The target is large ribosomal subunit protein uL29 from Myxococcia.

Target sequence: MIAKELRTKDDKELNVLLAEARSKLFDHKIKNGIHQLVDVSQIRKTRREIARIETILRSREIAKASQAEQE

Starting minibinder sequence: SARERQVKELGELLVKVLPEFDTAEEVLEAILALKEEQGLSKQNVLNIFMYMRQEIRRQGSPVAKEQLAMVDDVERLFRKAMA

This is the structural model for those sequences.
């Protein structure tokens, strides 16, 4: 999913996507630990997806805290 | 100030996630999206770059020089985009 589409989603939807991506990464790590993973690029792709979602969620928390401080 | 704190924290966040980006263009895209979404001025973004450099130097990691070079590239692209 591209970054633009992720930014259209609310925090609840993003947390669902984050949980799904983390589960996918866990499955890849399990397969890698038993030498079944043949495409290491999938691990990096999943990490990038997680980082994008976390960045959006955290940046929204930062903005909310800043606005609350001003009010 | 609240906006100054926001800008500093965004800089620190971007350093934390910087290893997951492949190119300066990807980092710029994220910064432009933050600028639009959070109503940041051009000067706010320039301050984000300053706080990123400050955080990279504070961490002192083995890849600090590489990360500082990435921030320099992103700022160059940002200034070109704002011209």
């Amino acid at each position: 999913m591209i970054a633009k589409e992720l930014r259209t989603k609310d925090d609840k939807e993003l947390n669902v996507l984050l949980a799904e991506a983390r589960s996918k990464l866990f499955d890849h790590k399990i397969k890698n630990g038993i030498h079944q993973l043949v495409d290491v690029s999938q691990i990096r792709k999943t990490r990038r997806e997680i980082a994008r979602i976390e960045t959006i969620l955290r940046s929204r928390e930062i903005a909310k805290a800043s606005q609350a401080e001003q009010e | 100030s609240a906006r100054e704190r926001q800008v500093k924290e965004l800089g620190e966040l971007l350093v934390k996630v910087l290893p997951e980006f492949d190119t300066a263009e990807e980092v710029l895209e994220a910064i432009l999206a933050l600028k639009e979404e959070q109503g940041l001025s051009k000067q706010n973004v320039l301050n984000i770059f300053m706080y990123m450099r400050q955080e990279i130097r504070r961490q002192g990691s083995p890849v600090a020089k590489e990360q500082l070079a990435m921030v320099d590239d992103v700022e160059r692209l940002f200034r070109k985009a704002m011209a």

Every structure here is modeled, and every verdict on binding is a prediction drawn from those models, not a measurement.

## Design 1: Arg3Lys

Entry for Arg3Lys: relative to the starting design, predicted binding is essentially unchanged. In the binder's first helix, arginine and lysine alike only graze target Ser66, so exchanging one positive side chain for another probably alters little. The starting sequence remains the working design.

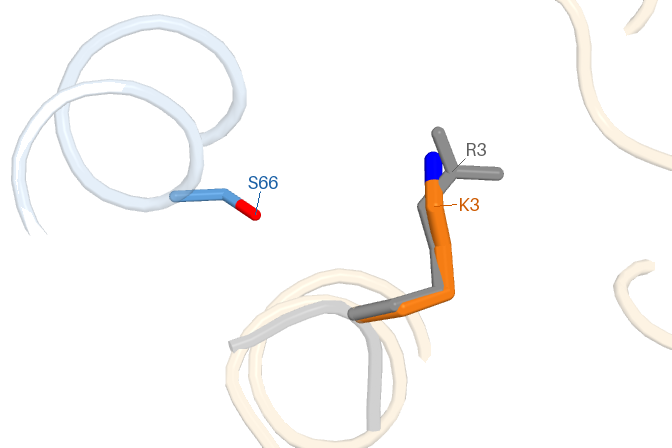
Binder Arg3Lys beside target Ser66, with the old side chain in gray, the new one in orange and the target in blue. The close-ups each come from a single predicted structure, whose polar contacts are dashed; the description keeps to bonds found in a majority of the models.

## Design 2: Leu34Ser

So, Leu34Ser versus the working design: the variant is predicted to bind more weakly. Leu34, in the binder's second helix, only brushes target Ser59, yet the serine variant cannot be placed reliably on the target. That faint contact does not explain the result; leucine's nonpolar bulk may help support the binder's own helices.

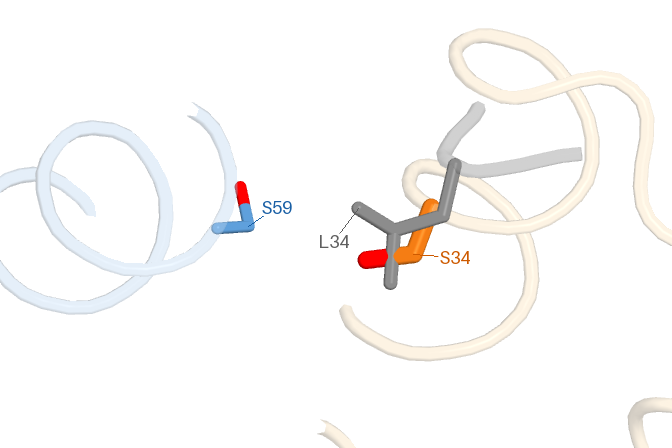
Binder Leu34Ser with target Ser59.

## Design 3: Glu9Pro

In a word, the prediction for Glu9Pro is worse. Binder Glu9 forms a salt bridge with target Arg58 and rests against target Ile62, while the variant has no dependable modeled fit. Proline removes the charge and lacks the backbone NH that helical hydrogen bonding needs, and either could hurt within the first helix.

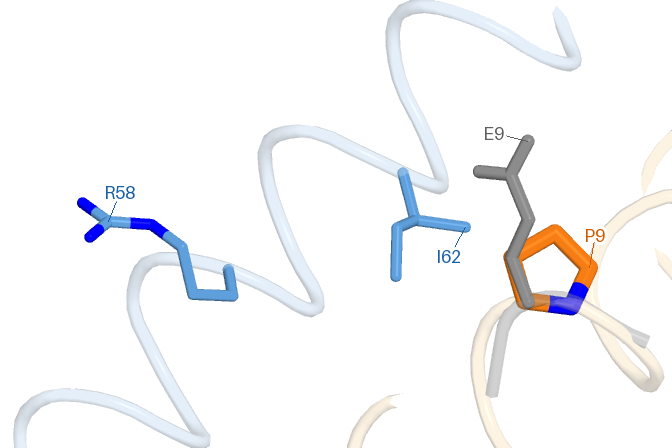
Binder Glu9Pro with target Arg58 and Ile62.

## Design 4: Leu13Arg

Entry for Leu13Arg: against the working design, predicted binding deteriorates. Leu13 reaches from the binder's first helix to lie against target Thr55, Arg58 and Ser59. The variant's placement is uncertain, but a long, positive side chain seems a poor match for a close-fitting site beside a target arginine.

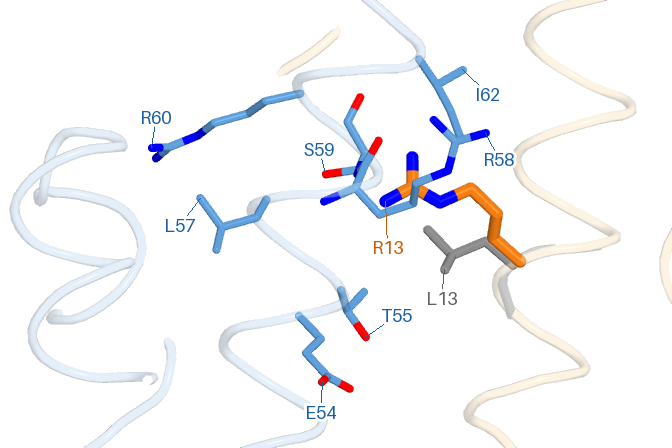
Binder Leu13Arg laid onto the earlier design's pose, with target residues including Thr55, Arg58 and Ser59.

## Design 5: Asp22Lys

So, Asp22Lys versus the working design: they are expected to bind about equally. Asp22, in a binder loop, makes salt bridges with target Arg44 and Arg48; lysine gives up both and puts a positive charge near the latter. Elsewhere, binder Glu20 gains a salt bridge with target Arg47 and binder Leu13 meets target Ile62, which may offset the loss. The replacement is not kept.

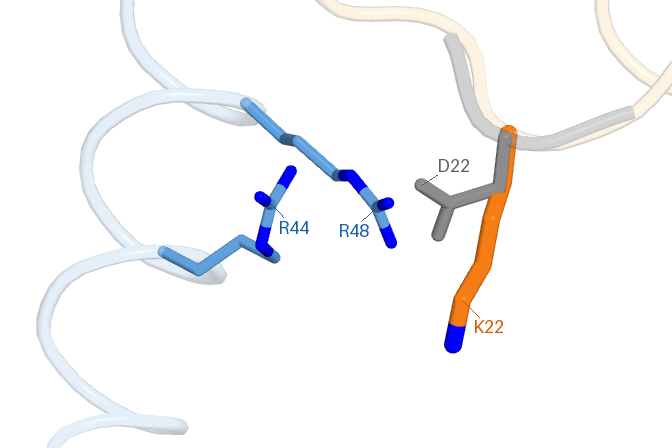
Binder Asp22Lys with target Arg44 and Arg48.

## Design 6: Glu37Ile

Summed up in a word, Glu37Ile is predicted to be worse. Glu37, in the binder's second helix, forms a salt bridge with target Arg60. The variant yields no trustworthy complex, plausibly because nonpolar isoleucine has no charge to offer that arginine.

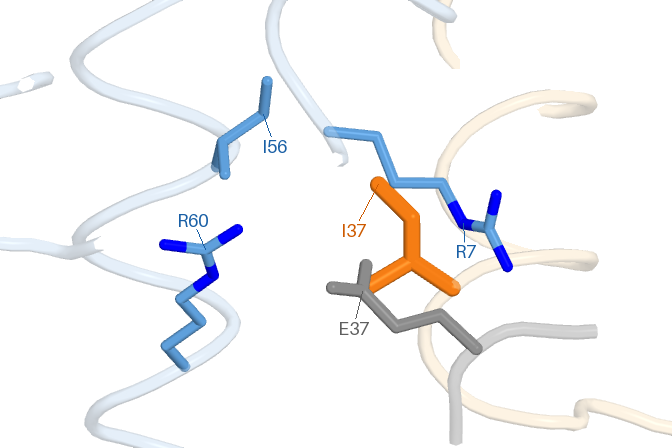
Binder Glu37Ile with target Arg7, Ile56 and Arg60.

## Design 7: Glu20Ile

Entry for Glu20Ile: computed binding declines relative to the working design. Glu20, at the end of the binder's first helix, sits against target Ala51. Isoleucine might seem a natural partner for alanine, but its variant finds no well-defined position. The nearby target Arg47 and Arg48 may favor an acid here.

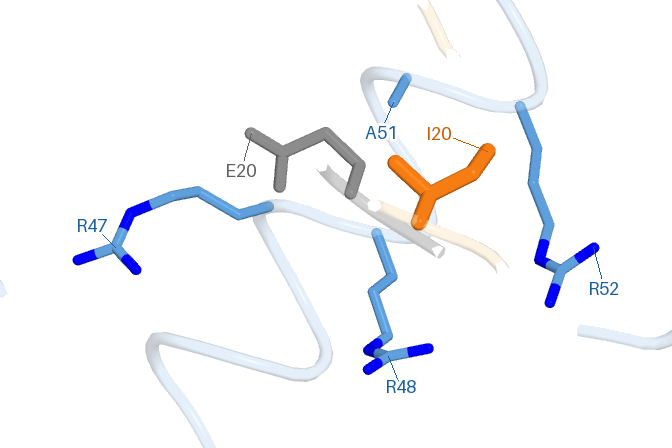
Binder Glu20Ile with target Arg47, Arg48, Ala51 and Arg52.

## Design 8: Leu13Met

So, Leu13Met versus the working design: modeled binding is weaker. Methionine keeps the position nonpolar, but the complex is too uncertain to show whether contacts with target Thr55, Arg58 and Ser59 survive. Since arginine also fares worse, leucine's compact, branched shape may matter as well as its hydrophobicity.

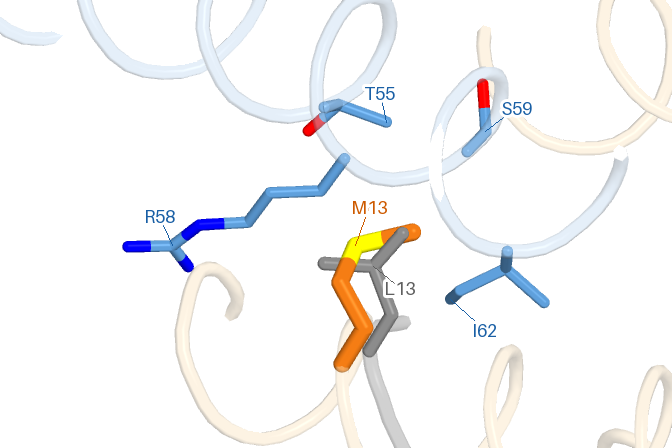
Binder Leu13Met with target Thr55, Arg58, Ser59 and Ile62.

## Design 9: Glu20Gln

The one-word prediction for Glu20Gln is worse. Glutamine is nearly the size of glutamate and could in principle cover target Ala51 just as well, yet no reliable arrangement emerges. Both replacements at binder position 20 remove a negative charge, which strengthens the inference that attraction to the target's arginines matters.

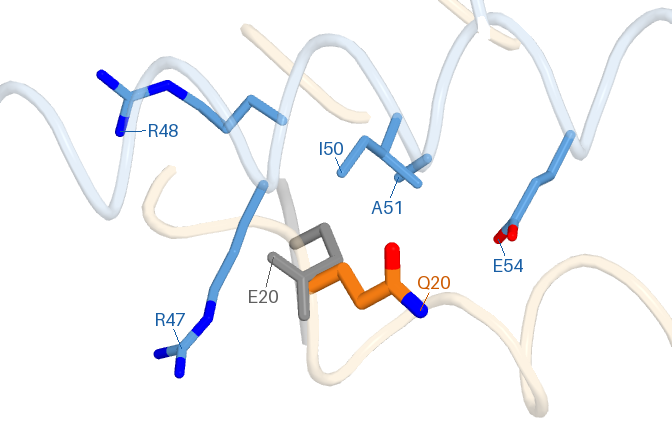
Binder Glu20Gln with target Arg47, Arg48, Ile50, Ala51 and Glu54.

## Design 10: Ala2Lys

Entry for Ala2Lys: predicted binding falls below that of the working design. At the start of the binder's first helix, Ala2 nestles against target Ser66 and Glu69, and its backbone hydrogen-bonds to that serine. Lysine could conceivably pair with the glutamate, but the variant's fit is unresolved. A small side chain may be what allows this close approach.

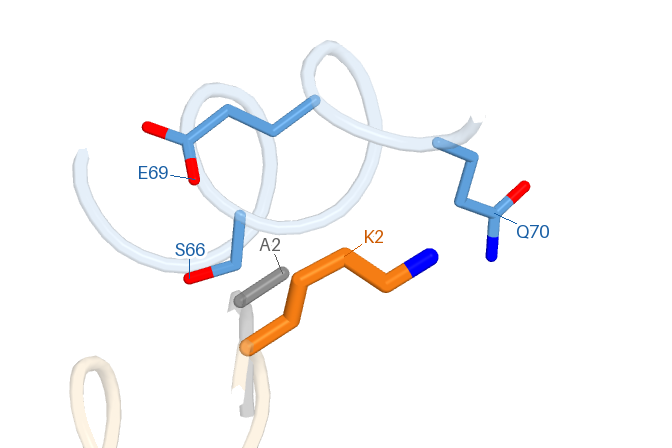
Binder Ala2Lys with target Ser66, Glu69 and Gln70.

## Design 11: Arg5Glu

So, Arg5Glu versus the working design: weaker binding is expected. Arg5, in the binder's first helix, forms a salt bridge with target Glu69. The variant has no dependable placement, probably because reversing the charge turns that attraction into repulsion.

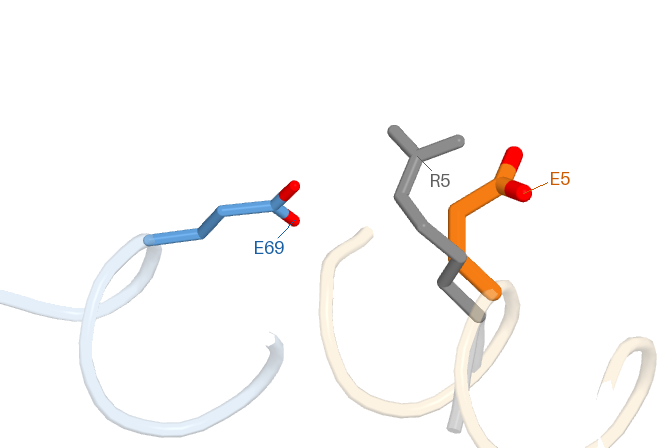
Binder Arg5Glu with target Glu69.

## Design 12: Gln38Met

In a word, the computed outcome for Gln38Met is worse. Gln38, in the binder's second helix, hydrogen-bonds to the backbone of target Ser59 and touches target Ala63. How the variant sits is unclear, but methionine's side chain cannot donate a hydrogen bond, which may account for the decline.

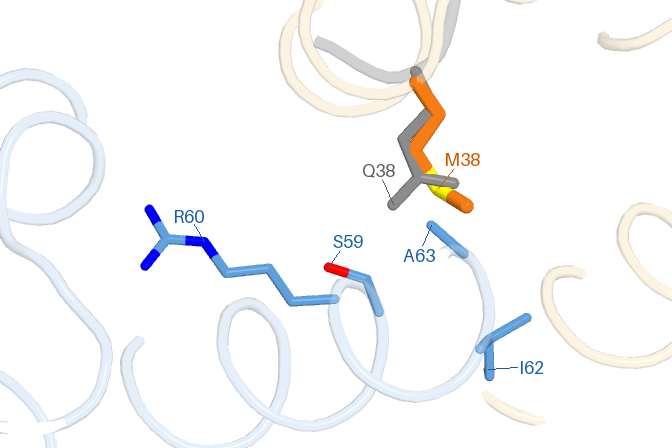
Binder Gln38Met laid onto the earlier design's pose, with target Ser59, Arg60, Ile62 and Ala63.

## Design 13: Gln38His

Entry for Gln38His: relative to the working design, predicted binding improves greatly. Histidine also hydrogen-bonds to target Ser59, and it lies against target Ser59 and Arg60 in place of Ala63. Taken with the methionine result, this suggests that the site rewards a polar side chain, especially one with a flat ring for packing.

Shifts elsewhere may contribute. Binder Leu13 meets target Ile62, binder Phe21 meets target Arg48, and binder Glu20 gains a salt bridge with target Arg47. Meanwhile, target Ser66 loses its contacts with binder Gln6 and its hydrogen bond to binder Ala2. The Gln38His variant becomes the working design.

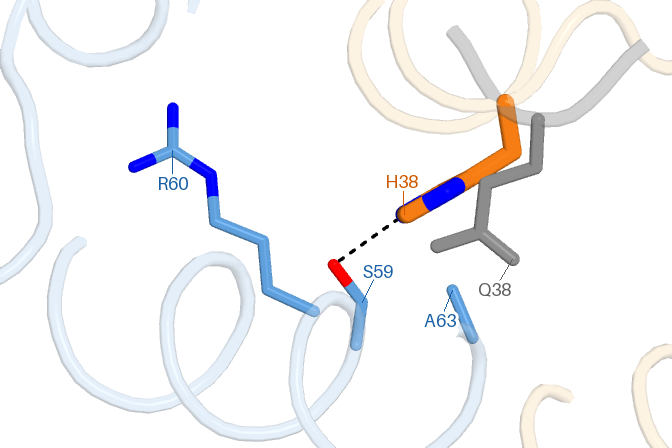
Binder Gln38His with target Ser59, Arg60 and Ala63.

## Design 14: Leu34Met

So, Leu34Met versus the new working design: the variant is predicted to bind far more weakly. Binder Leu34 now presses against target Thr55, whereas methionine only skims target Thr55 and Ser59. Binder Phe21 also loses its packing against target Arg48, Ala51 and Arg52.

Binder Ala2 and Gln6 regain contacts with target Ser66, and binder Leu10 with target Ile62, but these do not appear to compensate. As serine also fares worse, leucine's particular shape may help seat the wider interface.

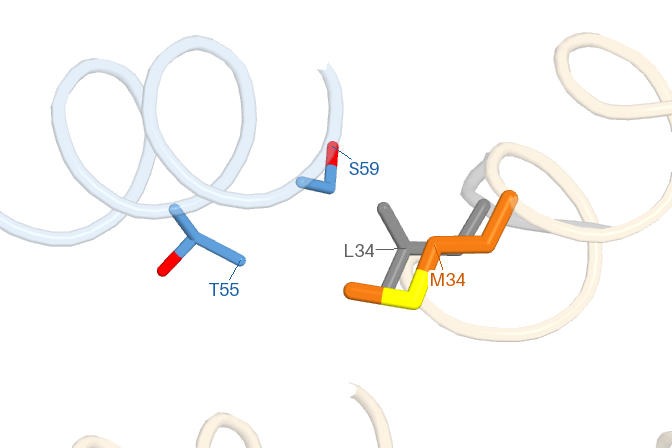
Binder Leu34Met with target Thr55 and Ser59.

## Design 15: Glu37Asp

One word covers the prediction for Glu37Asp: worse. In the working design, binder Glu37 lies along target Arg7 and forms salt bridges with both it and target Arg60. Aspartate retains only the Arg60 bridge, although binder Glu29 gains a contact with target Ala3. One carbon shorter, aspartate apparently lacks the reach to serve both arginines.

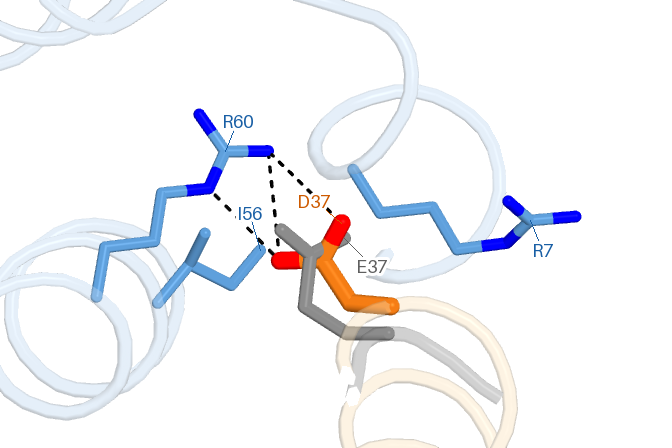
Binder Glu37Asp with target Arg7, Ile56 and Arg60.

## Design 16: Glu37Arg

Entry for Glu37Arg: relative to the working design, predicted binding deteriorates sharply. A positive side chain replaces the acid that links target Arg7 and Arg60, and no credible complex results. Repulsion is the likely cause. Together with isoleucine and aspartate, arginine points to a need for both negative charge and length here.

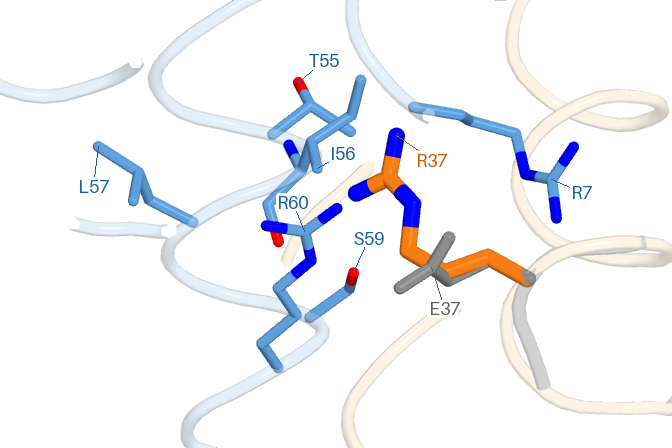
Binder Glu37Arg laid onto the earlier design's pose, with target residues including Arg7, Ile56 and Arg60.

## Design 17: Ala30Leu

So, Ala30Leu versus the working design: the variant is predicted to bind more tightly. Ala30, in the binder's second helix, makes only glancing contact with target Ala3, whereas leucine reaches target Thr55 and probably fills space that alanine leaves open.

Binder Val17 also gains contact with target Ala51, and binder Glu29 with target Ala3, while binder Ala2 recovers its backbone hydrogen bond to target Ser66. In exchange, binder Leu13 loses its packing against target Ser59 and Ile62, and binder Glu29 loses a salt bridge with target Arg52. The replacement is kept.

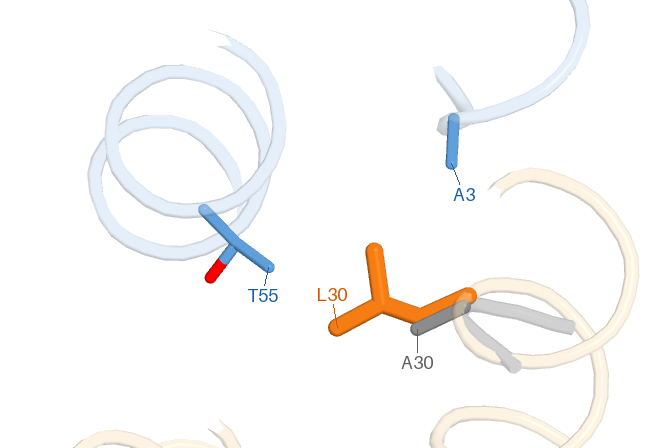
Binder Ala30Leu with target Ala3 and Thr55.

## Final design

The best design overall is Ala30Leu + Gln38His. Its interface is modeled with confidence, and its predicted binding is far better than that of the starting design.

Final sequence: SARERQVKELGELLVKVLPEFDTAEEVLELILALKEEHGLSKQNVLNIFMYMRQEIRRQGSPVAKEQLAMVDDVERLFRKAMA

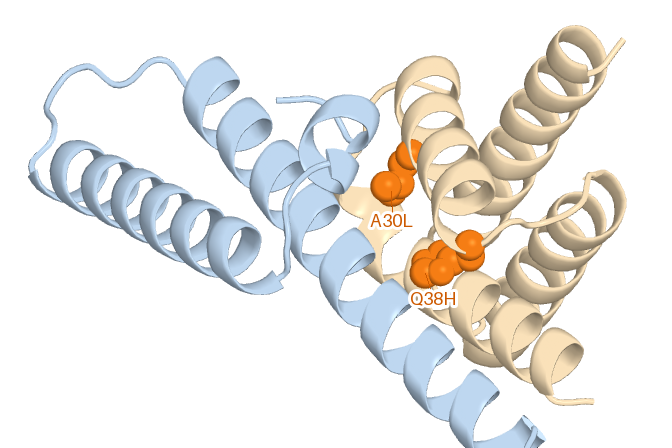
The whole final complex, with the target in pale blue, the binder in pale orange and the side chains of binder Leu30 and His38 as orange spheres.

## What this target wants

The predictions favor a nonpolar center, with binder Leu13, Leu30 and Leu34 gathered around target Thr55. Leucine does better than methionine or a polar residue at positions 13 and 34, and better than alanine at 30. Binder Val17 and Phe21 extend this surface toward target Ala51, though neither is tested by replacement. At binder position 38, the preference is for histidine, which both hydrogen-bonds to target Ser59 and fits against it.

Around that center, the predictions favor complementary charges: binder Glu9 for target Arg58, binder Glu20 near target Arg47, binder Glu37 with the reach for both target Arg7 and Arg60, and binder Arg5 for target Glu69. Not every modeled salt bridge is essential, since binder Asp22 tolerates lysine, as does the peripheral binder Arg3.

On the binder, the predictions advise against proline at position 9, a long lysine at 2, neutralizing the acid at 20 or 37, and reversing the charge at 5 or 37. Even mild replacements, such as leucine to methionine or glutamate to aspartate, are predicted to weaken binding where shape and reach appear to count.